Biochemist: The target is N-acetylglutamate synthase from Rhodobacterales, possibly just one domain of it. Where does our 83-residue minibinder sit?

Target sequence: MSAAPGLTVAEAIDAADLDAVRDLCREYRAFLAALPAPDCDAVLHGYAPPVFDRLLDTLAQDHARPRGCLKLARQNGKPVGCGMARTLTPGVAEIKRLYVRPAARGTGTGRALMTALIDTCRTDGFARIVMDTGKPMAPAARLYLSLGFRTRGPYHDLPPDVAARMVFFEMDL

Starting binder: SEERTERFIAAVDASPNLTDVDRAFFRIFIPQYFEGYPFNFAAPFLDRNDPEDREFLRYVAALAELLERRTGISGRVTIDAFD

This is the structural model for those sequences.
């Protein structure tokens, strides 16, 4: 319900915001890479360094309103987390790269980011949100379920061994 | 272990003290526990000041203790102190 004092979540717009989101995305990728094999391989699928660098270069364009959105959380002005959404197919948004720095863990920042993403997708006229997470990140699943997501089958074409180590979610808006 | 998974899920489903959200979560969690996944429950997705999150962590701790007692497997669940 209420966010911690000093916590803000807003669209990442200016160059400083976008640089902060890029840094958070690099930290997120590093976190995924540190997971024990084979889970690190499953969750890094598609994040090879050249592909990832291009992703960071085009973040603002790829997540521009109203076809997407890009959220930055700050605690007392300091960047502490991000999350983003983009159009997957007409009427369907995909949330990706929800990440909160360790210093802000346990503060409700993940819920604040997800609430902002959901509210923006609803305002922009999406009918549904989809997302996935690796099985080792099971605590995140509780947050998603509490927000109204339910589990579903894969919505990507993924190698079966990668898909088997993921959980997929959807929410009607 | 499929039988164990189903028995623990049945017990979770029958518990009167869990919310529907927590039951849905434990249906995801229990099979992953038996697959060998380690978990850290002080992650970015909880609020230390939220009574529902604190109660949820009590259930996780209780279930982890029960699972360790019944299986002999330890070290799979970490709950970071909030202070």
């Amino acid at each position: 319900m209420s966010a911690a004092p000093g916590l803000t979540v807003a669209e990442a717009i200016d160059a400083a915001d976008l640089d902060a989101v890029r840094d958070l995305c690099r930290e997120y990728r590093a976190f995924l890479a540190a997971l024990p094999a084979p889970d690190c391989d499953a969750v890094l699928h598609g994040y090879a360094p050249p592909v990832f660098d291009r992703l960071l270069d085009t973040l603002a364009q790829d997540h521009a309103r109203p076809r997407g959105c890009l959220k930055l959380a700050r605690q007392n002005g300091k960047p502490v987390g991000c999350g983003m959404a983009r159009t997957l197919t007409p009427g369907v948004a995909e949330i990706k790269r929800l990440y909160v720095r360790p210093a802000a863990r346990g503060t409700g920042t993940g819920r604040a980011l997800m609430t902002a993403l959901i509210d923006t997708c609803r305002t922009d006229g999406f009918a549904r949100i989809v997302m996935d997470t690796g099985k080792p990140m099971a605590p995140a699943a509780r947050l998603y379920l509490s927000l109204g997501f339910r589990t579903r089958g894969p919505y990507h074409d993924l190698p079966p061994d990668v898909a088997a180590r993921m959980v997929f979610f959807e929410m009607d808006l | 272990s499929e039988e164990r998974t189903e028995r623990f899920i049945a017990a979770v489903d029958a518990s009167p003290n869990l919310t529907d959200v927590d039951r849905a979560f434990f249906r995801i969690f229990i099979p992953q526990y038996f697959e060998g996944y380690p978990f850290n429950f002080a992650a970015p997705f909880l609020d230390r000041n939220d009574p529902e999150d604190r109660e949820f962590l009590r259930y996780v701790a209780a279930l982890a203790e029960l699972l360790e007692r019944r299986t002999g497997i330890s070290g799979r669940v970490t709950i970071d102190a909030f202070d």

Structural biologist: Mainly against the target's Arg105–Gly108 loop and the largely helical stretch from Lys135 to Ser146. All structures and outcomes here are computed predictions, untested by experiment.

Biochemist: Is Ala43Gly in the binder a predicted gain, loss or wash?

Structural biologist: Ala43, in a loop, only grazes target Arg105, Gly106 and Pro139. It's a predicted gain, and this variant becomes the current lead. Gly43 makes a backbone hydrogen bond with target Gly106, perhaps because dropping the methyl lets the loops approach. Binder Ile28 also gains contact with target Val167, though Tyr37 loses its hydrogen bond to target Asp39.

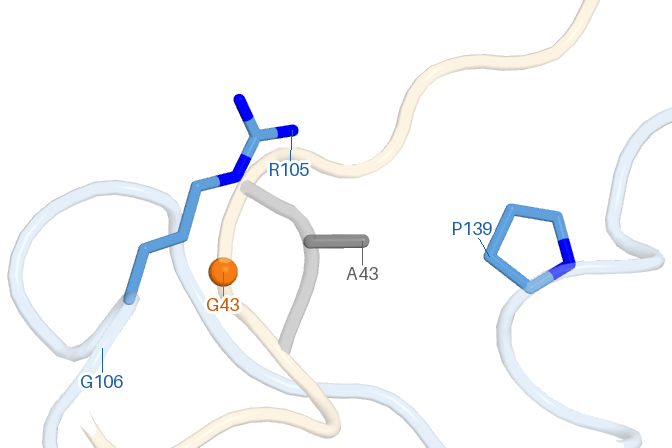
Ala43Gly, with the old side chain in gray, the new residue in orange, and target Arg105, Gly106 and Pro139 in blue. Dashes in these pictures mark polar contacts in a single prediction; only those that persist from model to model count as bonds in the text.

Biochemist: Does Tyr37Trp make the association less stable?

Structural biologist: This loop tyrosine rests against target Asp39, Lys135 and Pro136 and hydrogen-bonds to Arg165. Yes, the predicted association is far less stable. Tryptophan keeps only the Lys135 and Pro136 contacts, the binder shifts, and its Glu35 loses a salt bridge to target Lys135. The tyrosine's size and hydroxyl probably both matter.

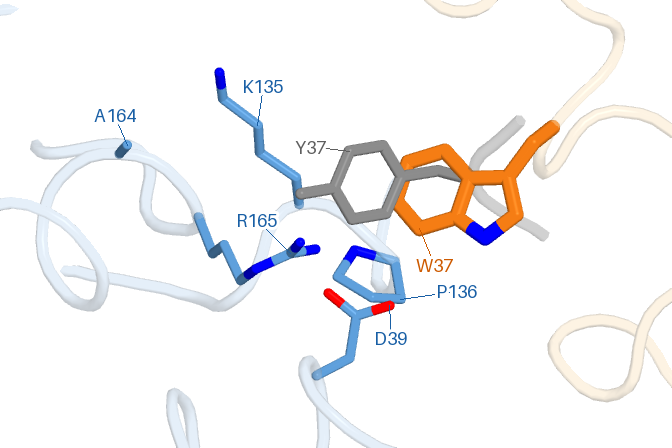
Tyr37Trp with target Asp39, Lys135, Pro136 and Arg165.

Biochemist: With Gly43Tyr + Phe56Glu, would the complex be more or less stable?

Structural biologist: Gly43 bonds to target Gly106, and Phe56, in helix 3, leans on target Arg142. The modelled complex is much less stable. No reliable binding arrangement emerges, so I can't describe new contacts or blame either substitution alone.

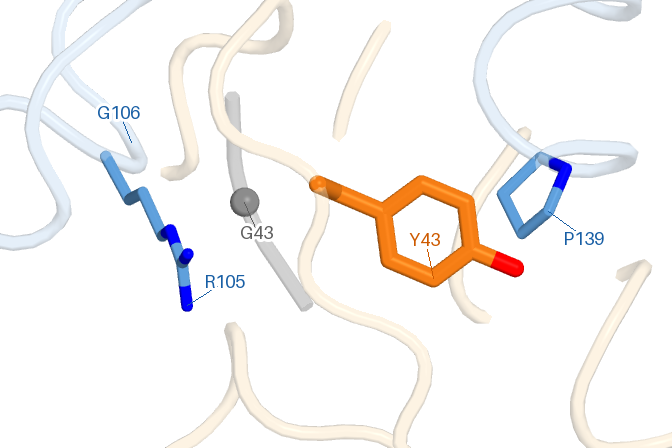
Gly43Tyr with target Arg105, Gly106 and Pro139.

Biochemist: How does Asp53Arg affect the thermodynamic favourability of binding?

Structural biologist: Asp53, in helix 3, forms a salt bridge with target Arg142. Predicted favourability drops sharply. Arg53 finds no lasting partner and the binder sits differently, plausibly because an attractive charge pair becomes repulsive.

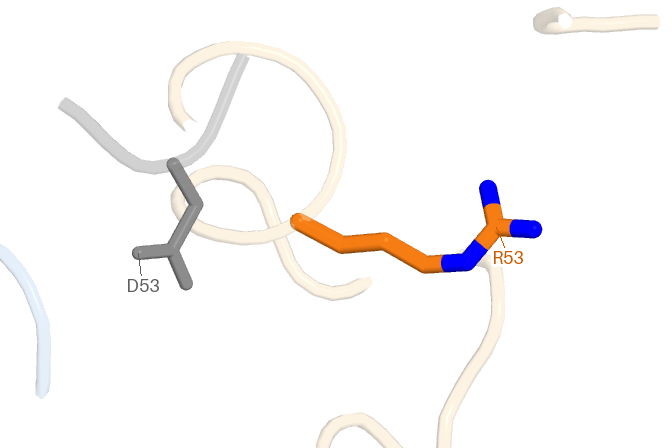
Asp53Arg, with the old binder overlaid on the new pose and no target residue close enough to draw.

Biochemist: Does Asn17Asp + Arg70Glu favour or disfavour binding?

Structural biologist: Neither Asn17, in a loop, nor Arg70, in helix 3, consistently touches the target. The pair favours predicted binding and joins the current lead. The new residues make no stable contact either. Elsewhere, binder Leu46 and Glu52 gain backbone hydrogen bonds to target Thr107 and Arg142 respectively, while Ile28 leaves target Val167 and Phe169. The benefit looks indirect, possibly electrostatic, and can't be assigned to either substitution.

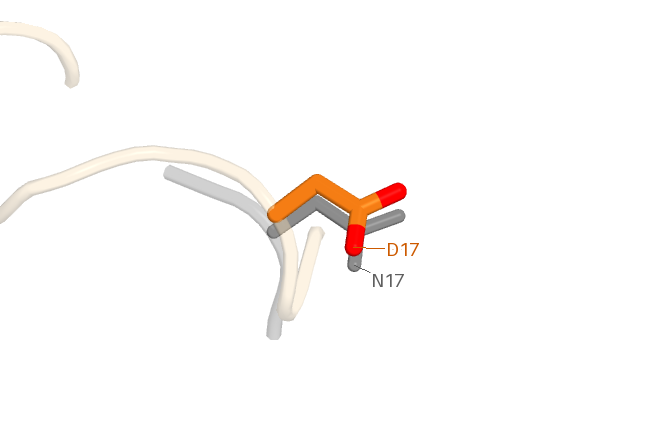
Asn17Asp, with no target residue near enough to show.

Biochemist: A quick check on Asp80Asn: gain, loss or wash?

Structural biologist: Asp80, in a loop, just brushes target Arg105. It's a large predicted loss. Asparagine brushes the same residue, while binder Phe39 loses contact with target Ala138. Removing a negative charge near arginine may hurt, but the contacts hardly explain so large an effect.

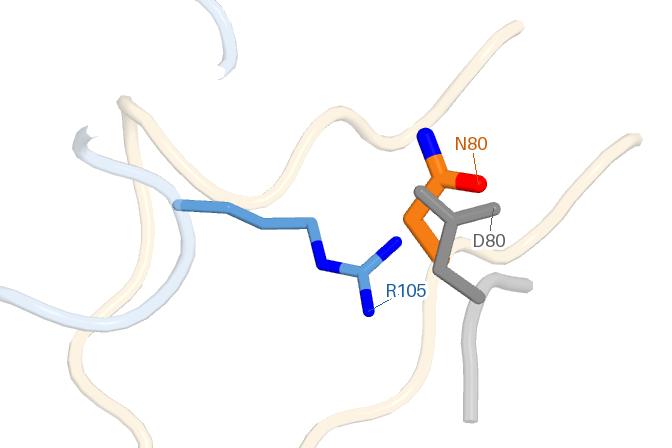
Asp80Asn beside target Arg105.

Biochemist: Does Arg48Pro destabilise the association?

Structural biologist: Arg48, in a loop, hydrogen-bonds to the backbone of target Arg105 and lies against Gly106, bonding backbone to backbone. Yes, predicted stability falls steeply. Proline keeps none of this, and binder Pro44 loses its hydrogen bond to target Gly110. Proline's constrained ring and missing amide hydrogen probably disrupt the pairing of the loops.

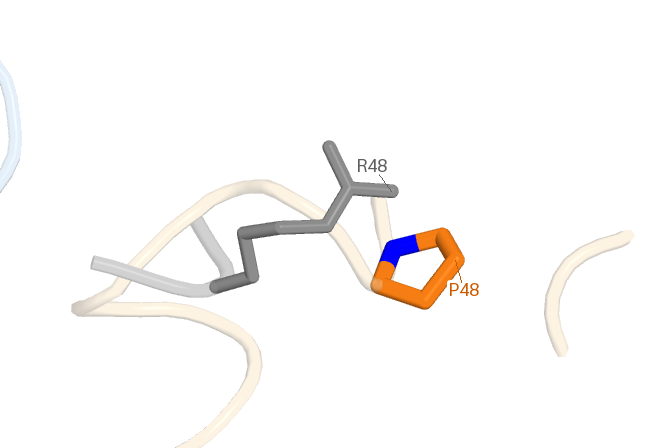
Arg48Pro, with the old binder superimposed on the new pose and no target residue within drawing range.

Biochemist: If Phe25Asp + Phe39Tyr went in, would the complex be more or less stable?

Structural biologist: Phe25, in helix 2, covers target Ala138, Pro139, Ala141 and Arg142; Phe39, in strand 1, also meets Ala138. The prediction is far less stable, with no dependable placement of the binder. Putting a charge on that mostly nonpolar patch could be costly, though the two effects aren't separated.

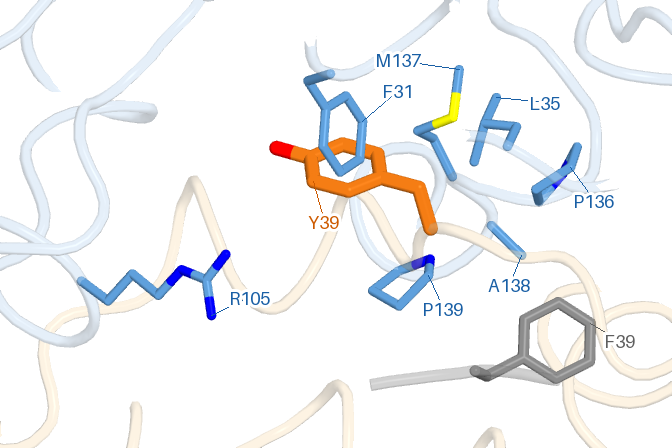
Phe39Tyr, with the variant laid onto the earlier pose near target Pro136, Met137, Ala138 and Pro139.

Biochemist: What happens to the favourability of binding with Asp47Ser + Asp53Tyr?

Structural biologist: Asp47, in a loop, lies against target Thr107 and Gly108, while Asp53 pairs with target Arg142. Computed favourability goes down greatly. The binder shifts, with Ser47 meeting target Arg105 and Tyr53 meeting target Pro139. Losing the salt bridge is a plausible cause, as with Asp53Arg, but the serine may contribute.

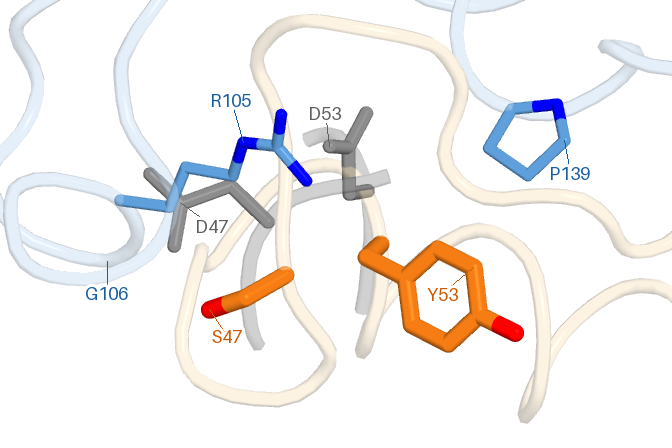
Asp47Ser + Asp53Tyr with target Arg105, Gly106 and Pro139, the old binder overlaid on the new pose.

Biochemist: Tell me whether Phe39Asp favours or disfavours binding.

Structural biologist: That strand phenylalanine sits against target Ala138. The substitution strongly disfavours predicted binding. Aspartate holds no steady contact, presumably being too short and polar to replace a ring against alanine.

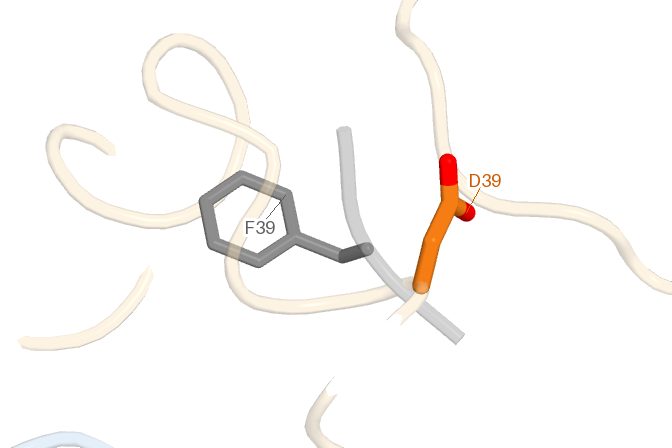
Phe39Asp, with the old binder placed on the new pose and no target residue close enough to show.

Biochemist: And Phe41Leu: gain, loss or wash?

Structural biologist: Phe41, also in strand 1, rests on target Pro139. A large loss is predicted. Leucine still touches Pro139, so the contacts don't explain it. An aromatic face may simply fit the proline ring better.

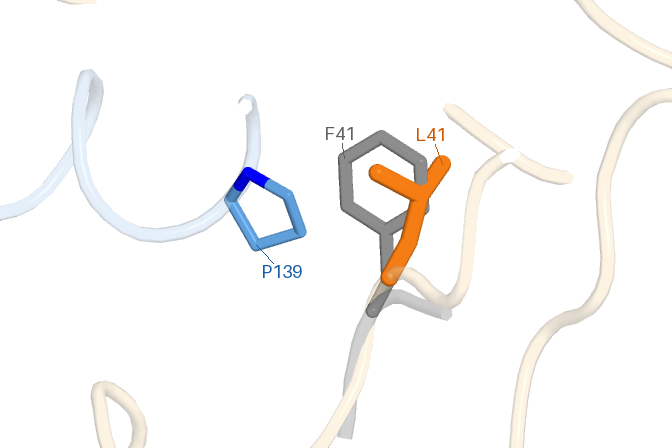
Phe41Leu beside target Pro139.

Biochemist: Does Phe25Val make the association less stable?

Structural biologist: Phe25 spans target Ala138, Pro139, Ala141 and Arg142. Yes, much less stable in the prediction. Valine reaches only Arg142. Binder Phe29 picks up the two alanines, but apparently can't make up for the missing ring.

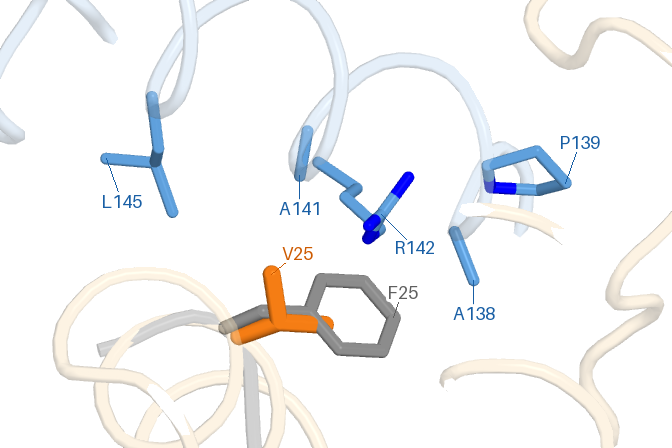
Phe25Val with target Ala138, Pro139, Ala141 and Arg142.

Biochemist: Would Phe45Tyr + Phe82Ile leave the complex more or less stable?

Structural biologist: Both are loop positions: Phe45 nestles among target Leu98, Ala140 and Leu143, while Phe82 skims target Gly106. The modelled complex is far less stable. Tyr45 retains only Ala140, and Ile82 has no persistent contact. A hydroxyl may suit that hydrophobic pocket poorly, but neither substitution is tested alone.

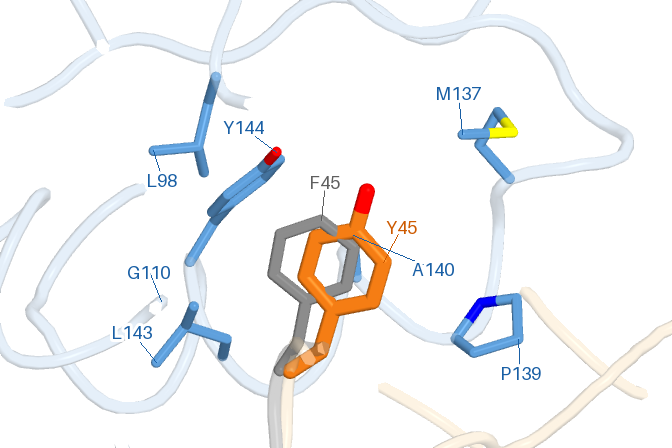
Phe45Tyr among target Leu98, Ala140, Leu143 and Tyr144.

Biochemist: How is the favourability of binding affected by Gln32Thr?

Structural biologist: Gln32, in helix 2, touches target Lys135. Predicted favourability goes up, making this the current lead. Threonine keeps that contact, and binder Ile28 regains target Phe169. The shorter side chain may let the helix settle more snugly.

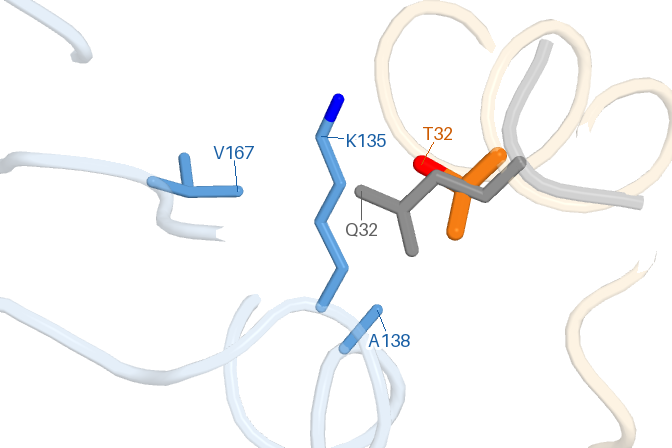
Gln32Thr with target Lys135, Ala138 and Val167.

Biochemist: Does Tyr37Glu work for or against binding?

Structural biologist: In the current lead, Tyr37 hydrogen-bonds to target Asp39 and Arg165 and lies against Asp39, Lys135 and Pro136. Predicted binding is strongly disfavoured. Glutamate keeps no stable contact and the binder shifts. As with tryptophan, the likely problem is losing tyrosine's combination of ring and hydroxyl; target Asp39 may also repel the acid.

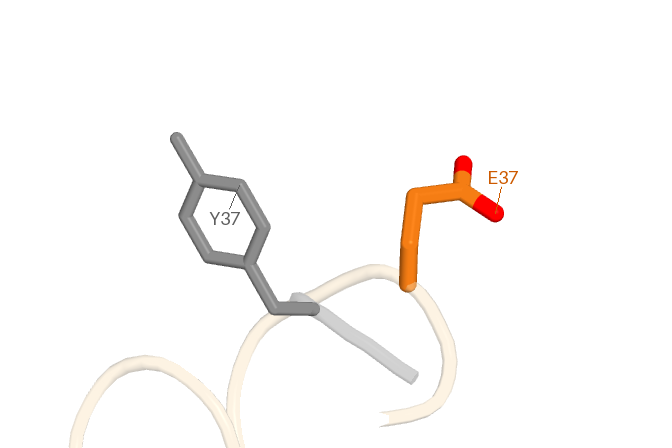
Tyr37Glu, with the old binder overlaid on the new pose and no target residue near enough to draw.

Biochemist: Gly43Phe + Arg48Lys: gain, loss or wash?

Structural biologist: Both old residues pair with the backbone of target Gly106, and Arg48 also bonds to that of target Arg105. It's a predicted loss, though milder than the others. Phe43 trades its hydrogen bond for contact with target Pro139, while Lys48 keeps only the Gly106 backbone bond. Binder Leu46 also loses its bond to target Gly108. Either substitution, or both, could be loosening the paired loops.

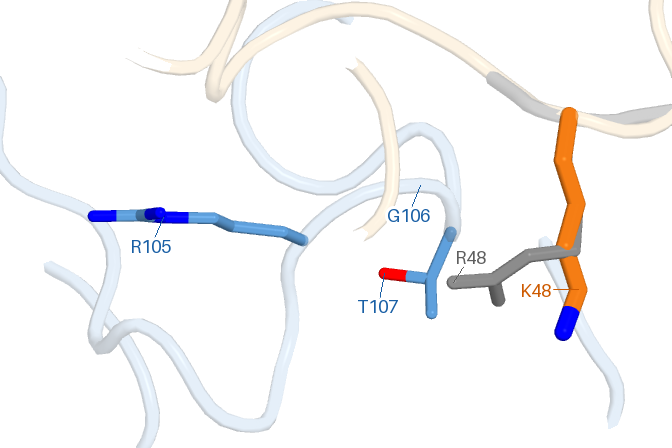
Arg48Lys with target Arg105, Gly106 and Thr107.

Biochemist: Which design comes out best overall?

Structural biologist: The one carrying Asn17Asp + Gln32Thr + Ala43Gly + Arg70Glu. Its predicted binding is far better than the starting binder's, and its interface is modelled with confidence.

Its sequence: SEERTERFIAAVDASPDLTDVDRAFFRIFIPTYFEGYPFNFAGPFLDRNDPEDREFLRYVAALAELLERETGISGRVTIDAFD

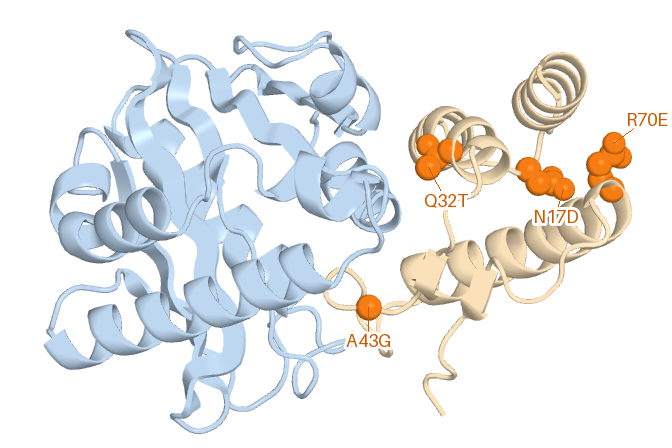
The whole final complex, with the target pale blue, the binder pale orange and side chains that differ from the start as orange spheres.

Biochemist: So what does this target want from a binder?

Structural biologist: The predictions favour phenylalanines at binder positions 25, 39 and 41 around target Ala138 and Pro139, and probably at 45 against target Leu98, Ala140 and Leu143. They favour Tyr37 for packing plus hydrogen bonding, Asp53 opposite target Arg142, and a compact threonine at 32. Gly43 and Arg48 suit the backbone pairing with the target's Gly106–Gly108 loop. Away from the main contacts, binder Asp80 and the Asp17 and Glu70 pair are preferred, for uncertain reasons. The predictions argue against shrinking or charging the interface aromatics, tryptophan at 37, a positive charge at 53, proline at 48 and, less certainly, bulk at 43.